How does one small protein grip a surface where acids, bases and greasy side chains lie side by side? Covering the hydrophobic patches displaces water favorably, but any charge buried along the way needs a partner. That is the problem posed by this site on a lipocalin/cytosolic fatty-acid binding domain-containing protein from Emiliania huxleyi.

The target sequence: MPSAVKDVEIAEGVVTHTYTLLKMIKVKQTLDPAATEPVEGSENGDRVLLLARWDADTCSLVFHKTFPDRQLVETMTNAVSEDGATMTVTLTTTSKGGQSVTTVDTFSRARDSKRWSSG

The starting binder, a 116-residue nanobody: EVKLVESGGGLVQPGGSLRLSCAASGSSGMPNRQGWYRQTPGKQRDLVADIFLGDIIMYGDSVKGRFTISRDNTKNTVYLQMNSLKPEDTAVYYCYGSYPFMPAYWGQGTQVTVSS

Computed backbone of the complex, before any changes:
Amino acid sequence: MPSAVKDVEIAEGVVTHTYTLLKMIKVKQTLDPAATEPVEGSENGDRVLLLARWDADTCSLVFHKTFPDRQLVETMTNAVSEDGATMTVTLTTTSKGGQSVTTVDTFSRARDSKRWSSG
Amino acid sequence: EVKLVESGGGLVQPGGSLRLSCAASGSSGMPNRQGWYRQTPGKQRDLVADIFLGDIIMYGDSVKGRFTISRDNTKNTVYLQMNSLKPEDTAVYYCYGSYPFMPAYWGQGTQVTVSS
């Protein structure tokens, strides 16, 4: 994913992540990982359900985007390395019929920065 | 950067056929979601057809049975075969695509006019 920047912010118990692509296009999602109910939204005419959770076993922040009318799920897993210098972002799309596509991207940061950059 | 280029629009008589093409160029392969919307002046874009993962397809109600979307992964191209065209199909047809958790990106549009 060339020319990408990822910011992660935790405020008021919610996690915001932002991709900045091509310096002008941003994807911003703000979700509460403690929420038990998904947030309902719309994307290009589809109803979507959004949920974030912390996965303590893998030390990962996981976002799920479900398209109930199409019976598919998009998942973004954000895992920070033990030294805190690298974030691995795994994007998976899975259909009820078992078809799946996965991509993995790696981001790095300067110490104590909230900003992650891809290669 | 990904660019989408539509082609195949034009003027056709009612009952005729057209085939639209949408070629993706750039550093990436095919987006996970690709499709076509259409727009008449003063109205919102309406879904015509789209395809997830190359085989999960949805059509707008007004085009079911008349239009067929398909994808050729070797050419990075999505096609819309439009048969039995009606005057109400007149619109600008926009190709679009997206990757997971990314905003959709759109072509510039191609005009389809169905008229005697």
């Amino acid at each position: 994913m060339p020319s990408a920047v990822k910011d992660v912010e935790i405020a008021e118990g919610v996690v915001t992540h932002t991709y900045t692509l091509l310096k002008m296009i941003k994807v911003k999602q703000t979700l509460d990982p403690a929420a038990t109910e998904p947030v309902e939204g719309s994307e290009n005419g589809d109803r979507v359900l959004l949920l974030a959770r912390w996965d303590a076993d893998t030390c990962s922040l996981v976002f799920h985007k479900t398209f109930p009318d199409r019976q598919l799920v998009e998942t973004m897993t954000n895992a920070v390395s033990e030294d805190g210098a690298t974030m691995t972002v795994t994007l998976t799309t899975t259909s009820k019929g078992g078809q799946s596509v996965t991509t993995v991207d790696t981001f790095s940061r300067a110490r104590d920065s909230k900003r992650w950059s891809s290669g | 950067e990904v660019k989408l280029v539509e082609s195949g629009g034009g003027l056709v008589q009612p009952g005729g056929s057209l085939r639209l093409s949408c070629a993706a160029s750039g550093s990436s392969g095919m987006p996970n979601r690709q499709g076509w919307y259409r727009q008449t002046p003063g109205k919102q874009r309406d879904l015509v057809a789209d395809i997830f993962l190359g085989d999960i397809i949805m059509y707008g109600d007004s085009v079911k049975g008349r239009f067929t979307i398909s994808r050729d992964n070797t050419k990075n191209t999505v096609y819309l075969q439009m048969n039995s065209l009606k005057p109400e199909d007149t619109a600008v047809y926009y190709c679009y695509g997206s990757y997971p958790f990314m905003p959709a990106y759109w072509g510039q549009g191609t005009q389809v006019t169905v008229s005697s």

Structures and outcomes here are all computed, so read every binding effect as a prediction rather than a measurement. Numbering is sequential along each chain, with no antibody scheme. Each trial mutates the best design so far, called the reference.

In the binder's CDR2 loop, I56 grazes target R70, L72 and S95, while M58 rests on R70. Is predicted binding lower or higher after I56->M/M58->F? Neither; essentially the same. M56 settles against target L72, S95 and Q99, and F58 covers R70 and L72, but binder F52 loses target F67. The changes may simply cancel, and the starting design remains the reference.

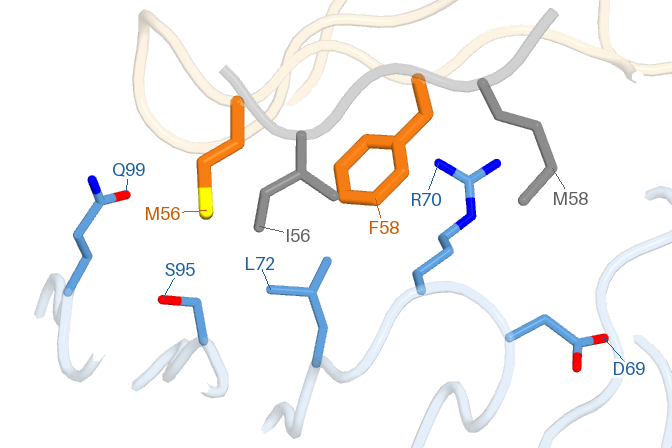
I56->M/M58->F beside target R70, L72, S95 and Q99, with old side chains gray, new ones orange and target residues blue. Only one of the repeated predictions is pictured each time, with dashes for its possible hydrogen bonds; the text counts only contacts that most of the models share.

Binder L53 lies against target T93, Q99 and V101, D55 and I56 make only glancing contact, and F101 in CDR3 nestles among target Q29, F63, K65, E74, T75 and M76. Would L53->D/D55->G/I56->Y/F101->Q make the binder better? Probably not; it looks far worse. No reliable bound structure emerges. Making two well-packed hydrophobic residues polar is a plausible cause, though no mutation is tested alone.

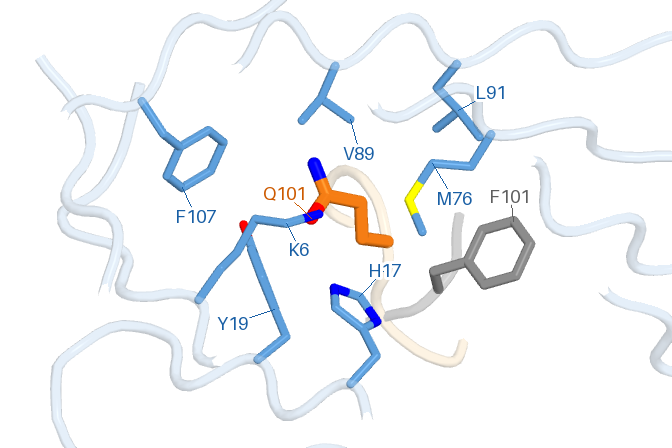
F101->Q near target Y19, M76, V89 and L91.

Binder M58 leans on target R70, and A104 just reaches target N44. Would the M58->K/A104->N variant bind more weakly than the reference, or more strongly? More strongly, the prediction says. K58 still lies along R70, despite their like charges, and adds a salt bridge to target D46 and a hydrogen bond to the G45 backbone. Binder N104 hydrogen-bonds to target N44. Either mutation could help by giving this polar patch a partner, and both enter the reference.

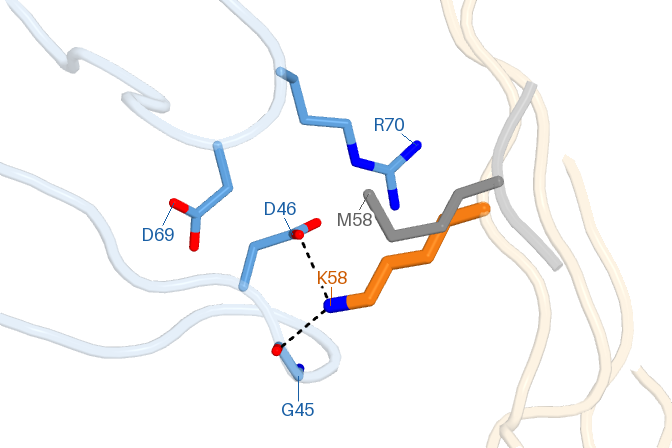
M58->K with target G45, D46, D69 and R70.

Binder L53 touches target T93 and V101, I56 touches target R70, and G54 and S98 have no lasting partners. Would L53->I/G54->V/I56->V/S98->R be a gain or a loss for binding? A predicted gain. I53 keeps target V101, V54 packs against target T93, S95, Q99 and S100, and V56 spans R70 and L72. R98 forms a salt bridge with target E43 and a hydrogen bond with N44, though it sits near K65. Engaging two idle positions probably helps, and all four mutations carry forward.

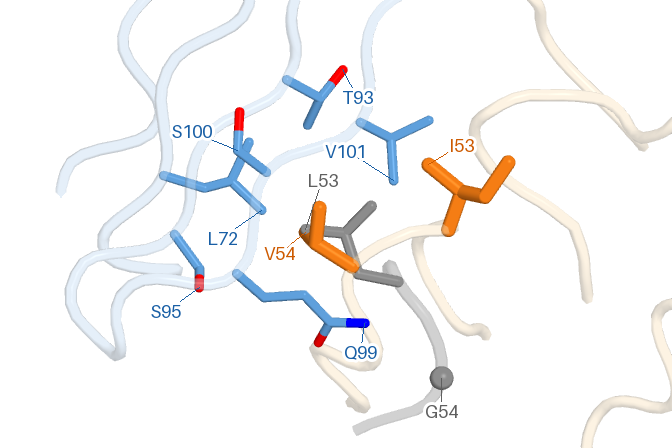
L53->I/G54->V against target T93, S95, Q99, S100 and V101.

Binder S28 holds target M1 and P2, I53 meets target V101, Y99 touches P2, and M102 covers P2, Y19 and L21. Is modeled binding lower or higher after S28->T/I53->V/Y99->D/M102->Q? Neither, so the reference stays. V53 keeps its contact, while T28, D99 and Q102 all let go. The contacts around the target's N-terminus apparently contribute little.

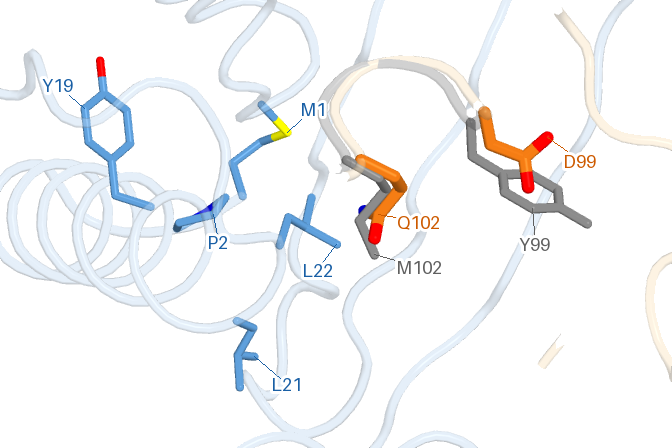
M102->Q/Y99->D near target M1, P2, Y19 and L21.

Binder P100 sits on target E74 and L91, while I53, Y99 and M102 have the contacts just described. Would I53->V/Y99->F/P100->A/M102->S improve the binder? Probably not; it looks unchanged and is set aside. A100 keeps the proline's partners, V53 touches target T93 and V101, and F99 and S102 make no lasting contact. Again the methionine seems dispensable.

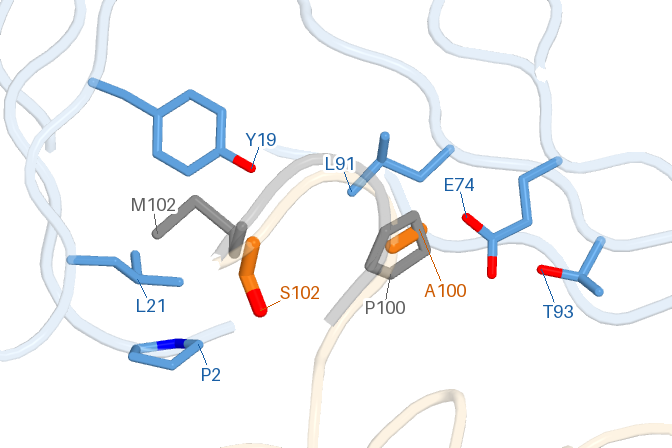
P100->A/M102->S with target Y19, L21, E74 and L91.

Binder S28 meets the target's N-terminus, D50 pairs with target R70, D55 hydrogen-bonds to target Q99, and F101 lies against the patch around F63 and M76. Would S28->G/D50->P/D55->F/F101->L bind more weakly or more strongly than the reference? Much more weakly, by prediction, with no trustworthy pose to inspect. Possible causes include the lost acid, a proline constraining the backbone, and a leucine too small to replace the aromatic ring.

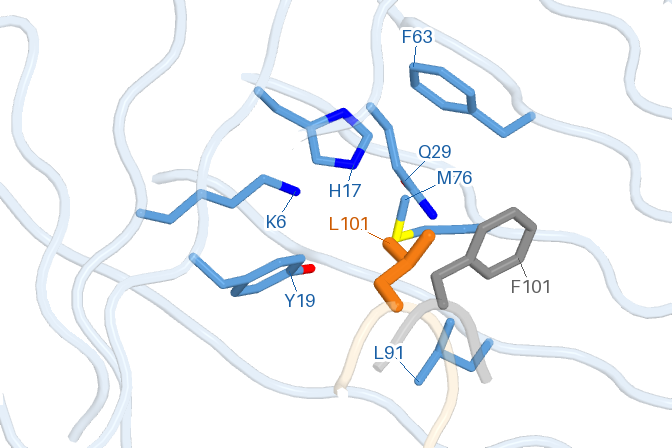
F101->L, overlaid on the reference pose, near target Q29, F63, M76 and L91.

Binder Q34 has no steady contact, D55 bonds to target Q99, and Y99 and M102 both touch target P2. Would Q34->M/D55->G/Y99->D/M102->Q be a gain or a loss? A large predicted loss, and the binder cannot be placed with confidence. Y99->D and M102->Q are tolerated in an earlier trial, so suspicion falls on Q34->M, D55->G or the combination. The contacts do not settle it.

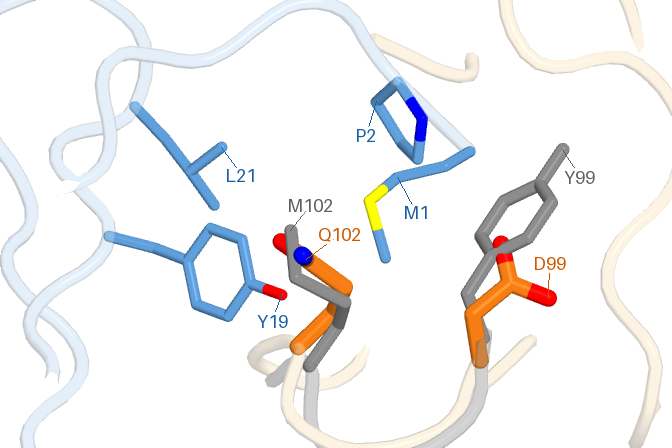
M102->Q/Y99->D, overlaid on the reference pose, beside target M1, P2, Y19 and L21.

Binder N32 hydrogen-bonds to target E74 and T93, with D55, Y99 and M102 placed as before. Is computed binding lower or higher after N32->S/D55->G/Y99->F/M102->S? Essentially the same, and the reference holds. S32 keeps the E74 bond, F99 finds target L21 and I25, and G55 and S102 only skim the surface. Since D55->G is tolerated here, Q34->M or a combined effect becomes the likelier explanation for the previous trial.

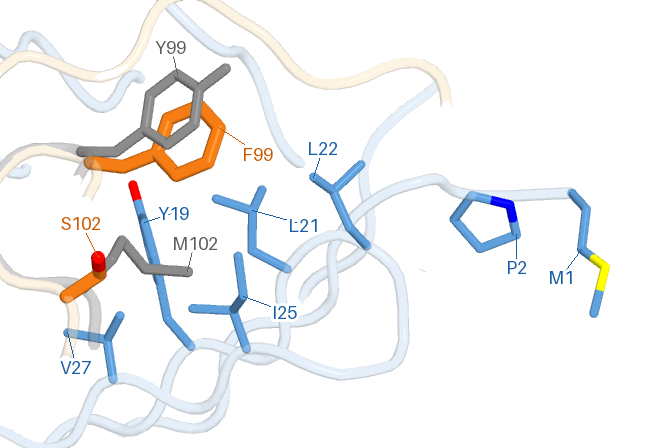
M102->S/Y99->F among target P2, L21, I25 and V27.

Binder R33 forms salt bridges with target E43 and D46 while sitting close to R70, and binder R98 engages E43 and N44. Would R33->E/R98->Y make a better binder? Probably not; it looks level with the reference, which stays. The pose shifts, leaving E33 scarcely in contact, while Y98 packs against target E43, F67 and E74 and hydrogen-bonds to K65 and E74. The tyrosine's contacts may offset the lost salt bridges.

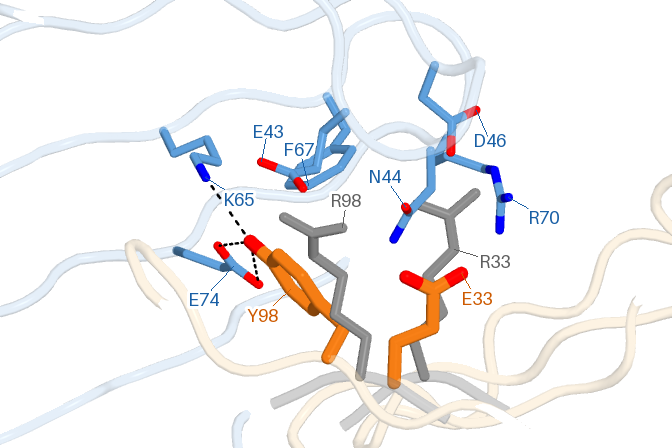
R98->Y/R33->E with target E43, D46, K65, F67 and E74.

Binder V54 covers target T93, S95, Q99 and S100, and P100 touches target E74 and L91. Would the V54->T/P100->A variant bind more weakly or more strongly? Probably neither; the predictions are roughly equal, and it is not kept. T54 adds a hydrogen bond to target S95, and A100 retains L91. Threonine is branched like valine, which may explain why it substitutes so easily.

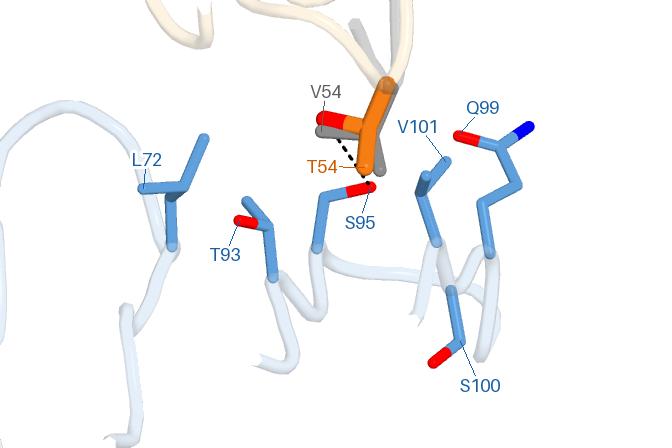
V54->T beside target T93, S95, Q99 and S100.

Binder R33 pairs with target E43 and D46, D50 pairs with R70, V56 lies on R70 and L72, and P100 rests on E74 and L91. Would R33->Y/D50->T/V56->R/P100->V be a gain or a loss? A heavy loss in predicted binding, with no dependable pose. Removing both charged partners while placing an arginine beside target R70 plausibly spoils the charge match.

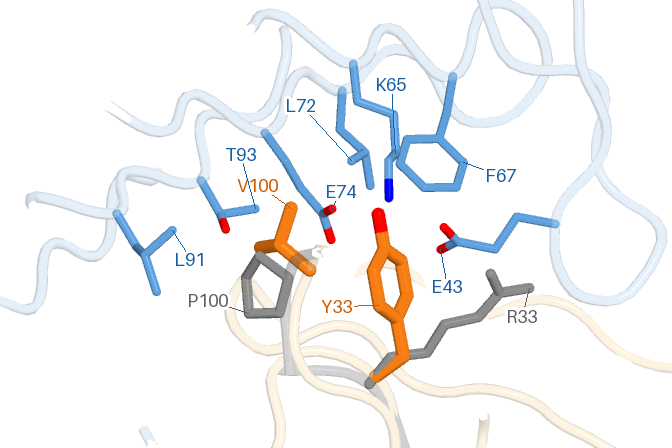
R33->Y/P100->V, overlaid on the reference pose, near target E43, F67, E74 and L91.

Binder V54 sits by target T93 and S95, K58 pairs with D46, R98 pairs with E43, and P100 meets E74 and L91. Is expected binding lower or higher after V54->L/K58->Q/R98->V/P100->Y? Neither, so nothing carries forward. L54 extends to target T94 and V101, Q58 hydrogen-bonds to target R70, and Y100 reaches target M76, V89 and D105, among others. V98 hardly touches anything. Broader packing may be compensating for the missing salt bridges.

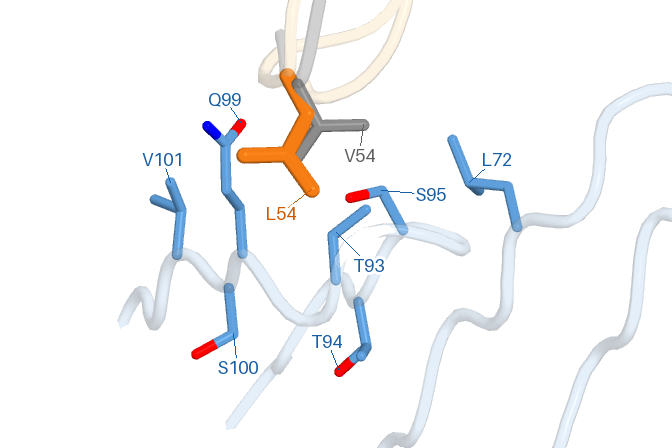
V54->L against target T93, T94, S95, Q99 and V101.

Binder D50 pairs with target R70, and P103 rests on target V27. Would D50->E/P103->F make the binder better? Probably not; it looks far worse. E50 keeps the salt bridge but comes close to the negative charge of target D46, F103 lands on target A4, Y19 and L21, and the pose shifts. Charge repulsion or a reshaped CDR3 could be responsible, and this trial cannot separate them.

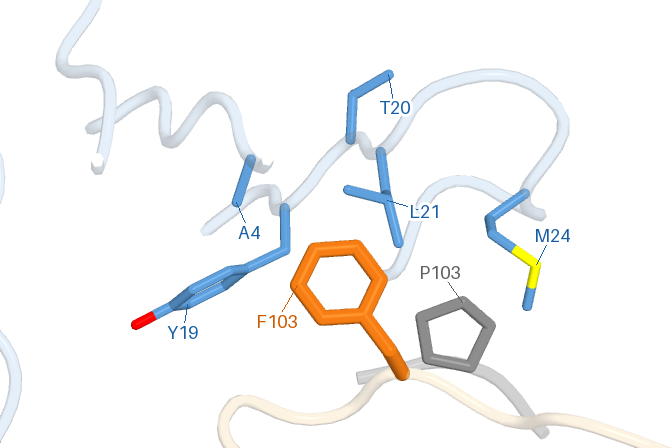
P103->F near target A4, Y19 and L21, with the reference binder overlaid on the variant's pose.

Binder P100 contacts target E74 and L91, and Y105 contacts target P2. Would P100->E/Y105->F bind more weakly or more strongly than the reference? Predicted binding is roughly equal, and the reference stands. E100 keeps both contacts despite sharing E74's charge, and F105 adds target L21. With alanine and tyrosine also tolerated, binder position 100 seems permissive.

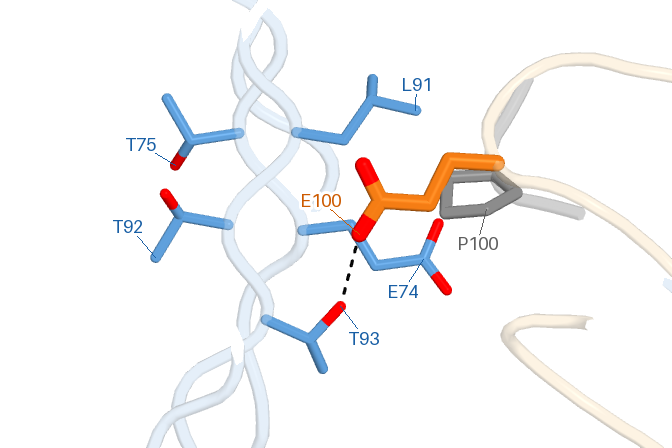
P100->E next to target E74, L91 and T93.

Binder R33 and D50 together complement the charges of target E43, D46 and R70. Would R33->T/D50->N be a gain or a loss for binding? A large computed loss. T33 loses steady contact, and N50 only brushes R70. Asparagine is nearly the size of aspartate, so the missing charge is a reasonable suspect. Losing R33 may also matter here, without the Y98 that accompanies its tolerated replacement.

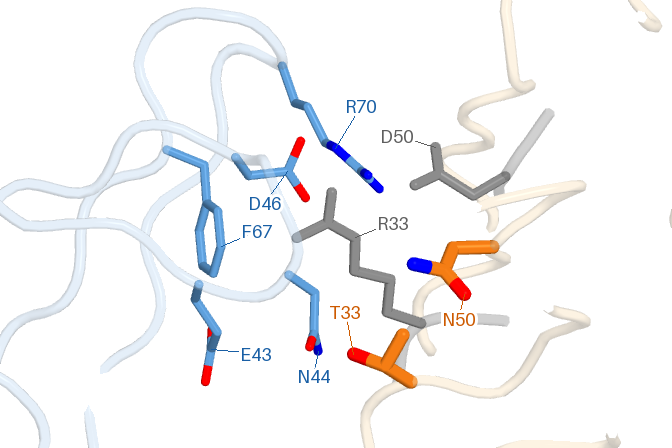
R33->T/D50->N facing target E43, N44, D46 and R70.

Binder F52 packs against target F67, R70 and L72, R33 pairs with E43 and D46, M102 covers P2, Y19 and L21, and N104 bonds to N44. Is predicted binding lower or higher after R33->D/F52->V/M102->G/N104->Q? Much lower. Q104 preserves its hydrogen bond, but V52 keeps only L72, and D33 and G102 are nearly out of reach. Since positions 33 and 102 accept changes in other trials, the missing ring at 52 is a likely contributor.

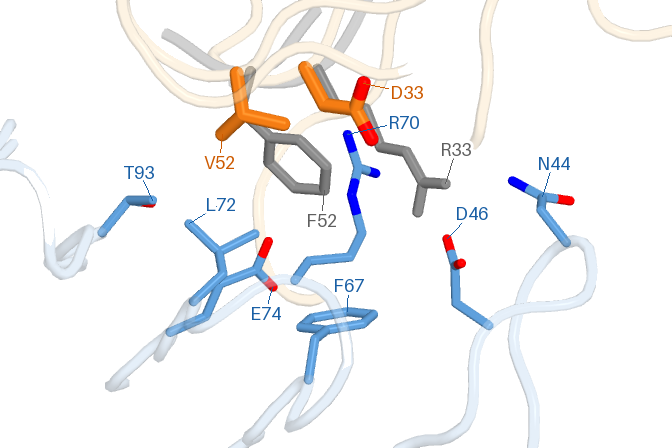
F52->V/R33->D with target D46, F67, R70 and L72.

Binder R33, F52 and N104 have those same partners, and Y96 grazes target N44. Would R33->I/F52->I/Y96->N/N104->K improve the binder? Probably not; it looks far worse. In a shifted pose, I33 makes no salt bridges, I52 misses target F67, N96 has no steady partner, and K104 touches N44 without the hydrogen bond. This fits a need for the ring at 52, although the other losses may share the blame.

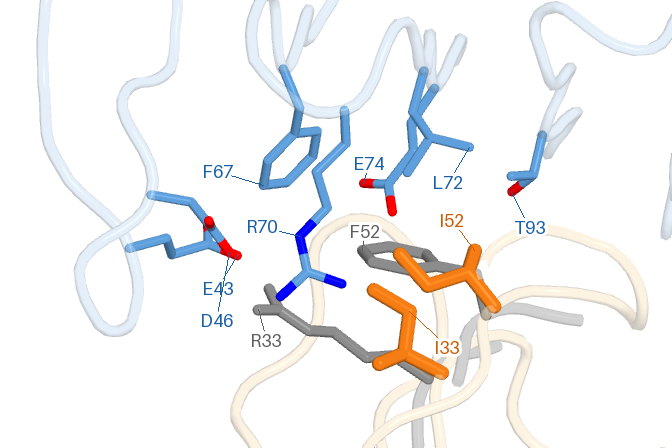
F52->I/R33->I among target E43, D46, F67, R70 and L72.

The best design overall is the reference from the fourth trial, carrying L53->I/G54->V/I56->V/M58->K/S98->R/A104->N. It is predicted to bind far better than the start, with moderate confidence in the modeled interface.

Its sequence: EVKLVESGGGLVQPGGSLRLSCAASGSSGMPNRQGWYRQTPGKQRDLVADIFIVDVIKYGDSVKGRFTISRDNTKNTVYLQMNSLKPEDTAVYYCYGRYPFMPNYWGQGTQVTVSS

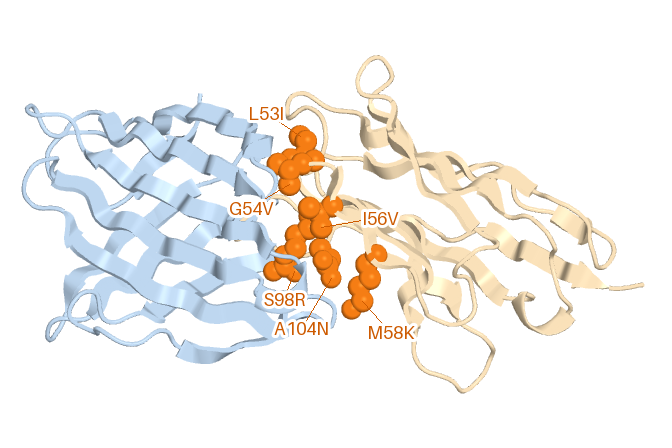
The whole final complex, with the target pale blue, the binder pale orange and side chains that differ from the start as orange spheres.

What does this target want? The predictions favor matched charges around target E43, D46 and R70, with aromatic packing alongside. On the binder, that means a short acid at 50 facing R70, a phenylalanine at 52 against target F67 and L72, and another at 101 against target F63 and M76. Every variant altering one of these three fares far worse, though always with other mutations present.

Around that core, the favored design has positive side chains at binder 33, 58 and 98, an amide at 104 for target N44, and branched hydrophobic residues at 53, 54 and 56. These have some latitude: threonine is tolerated at 54, and some variants trade salt bridges for packing and break even. Binder positions 99, 100 and 102 accept varied side chains in several combinations, with no predicted gain.

The predictions argue against shrinking the two rings or replacing D50, and suggest caution with binder Q34 and P103, each changed only in a much poorer variant. They also give little reason to chase contacts at the target's N-terminus, which can be lost at no apparent cost.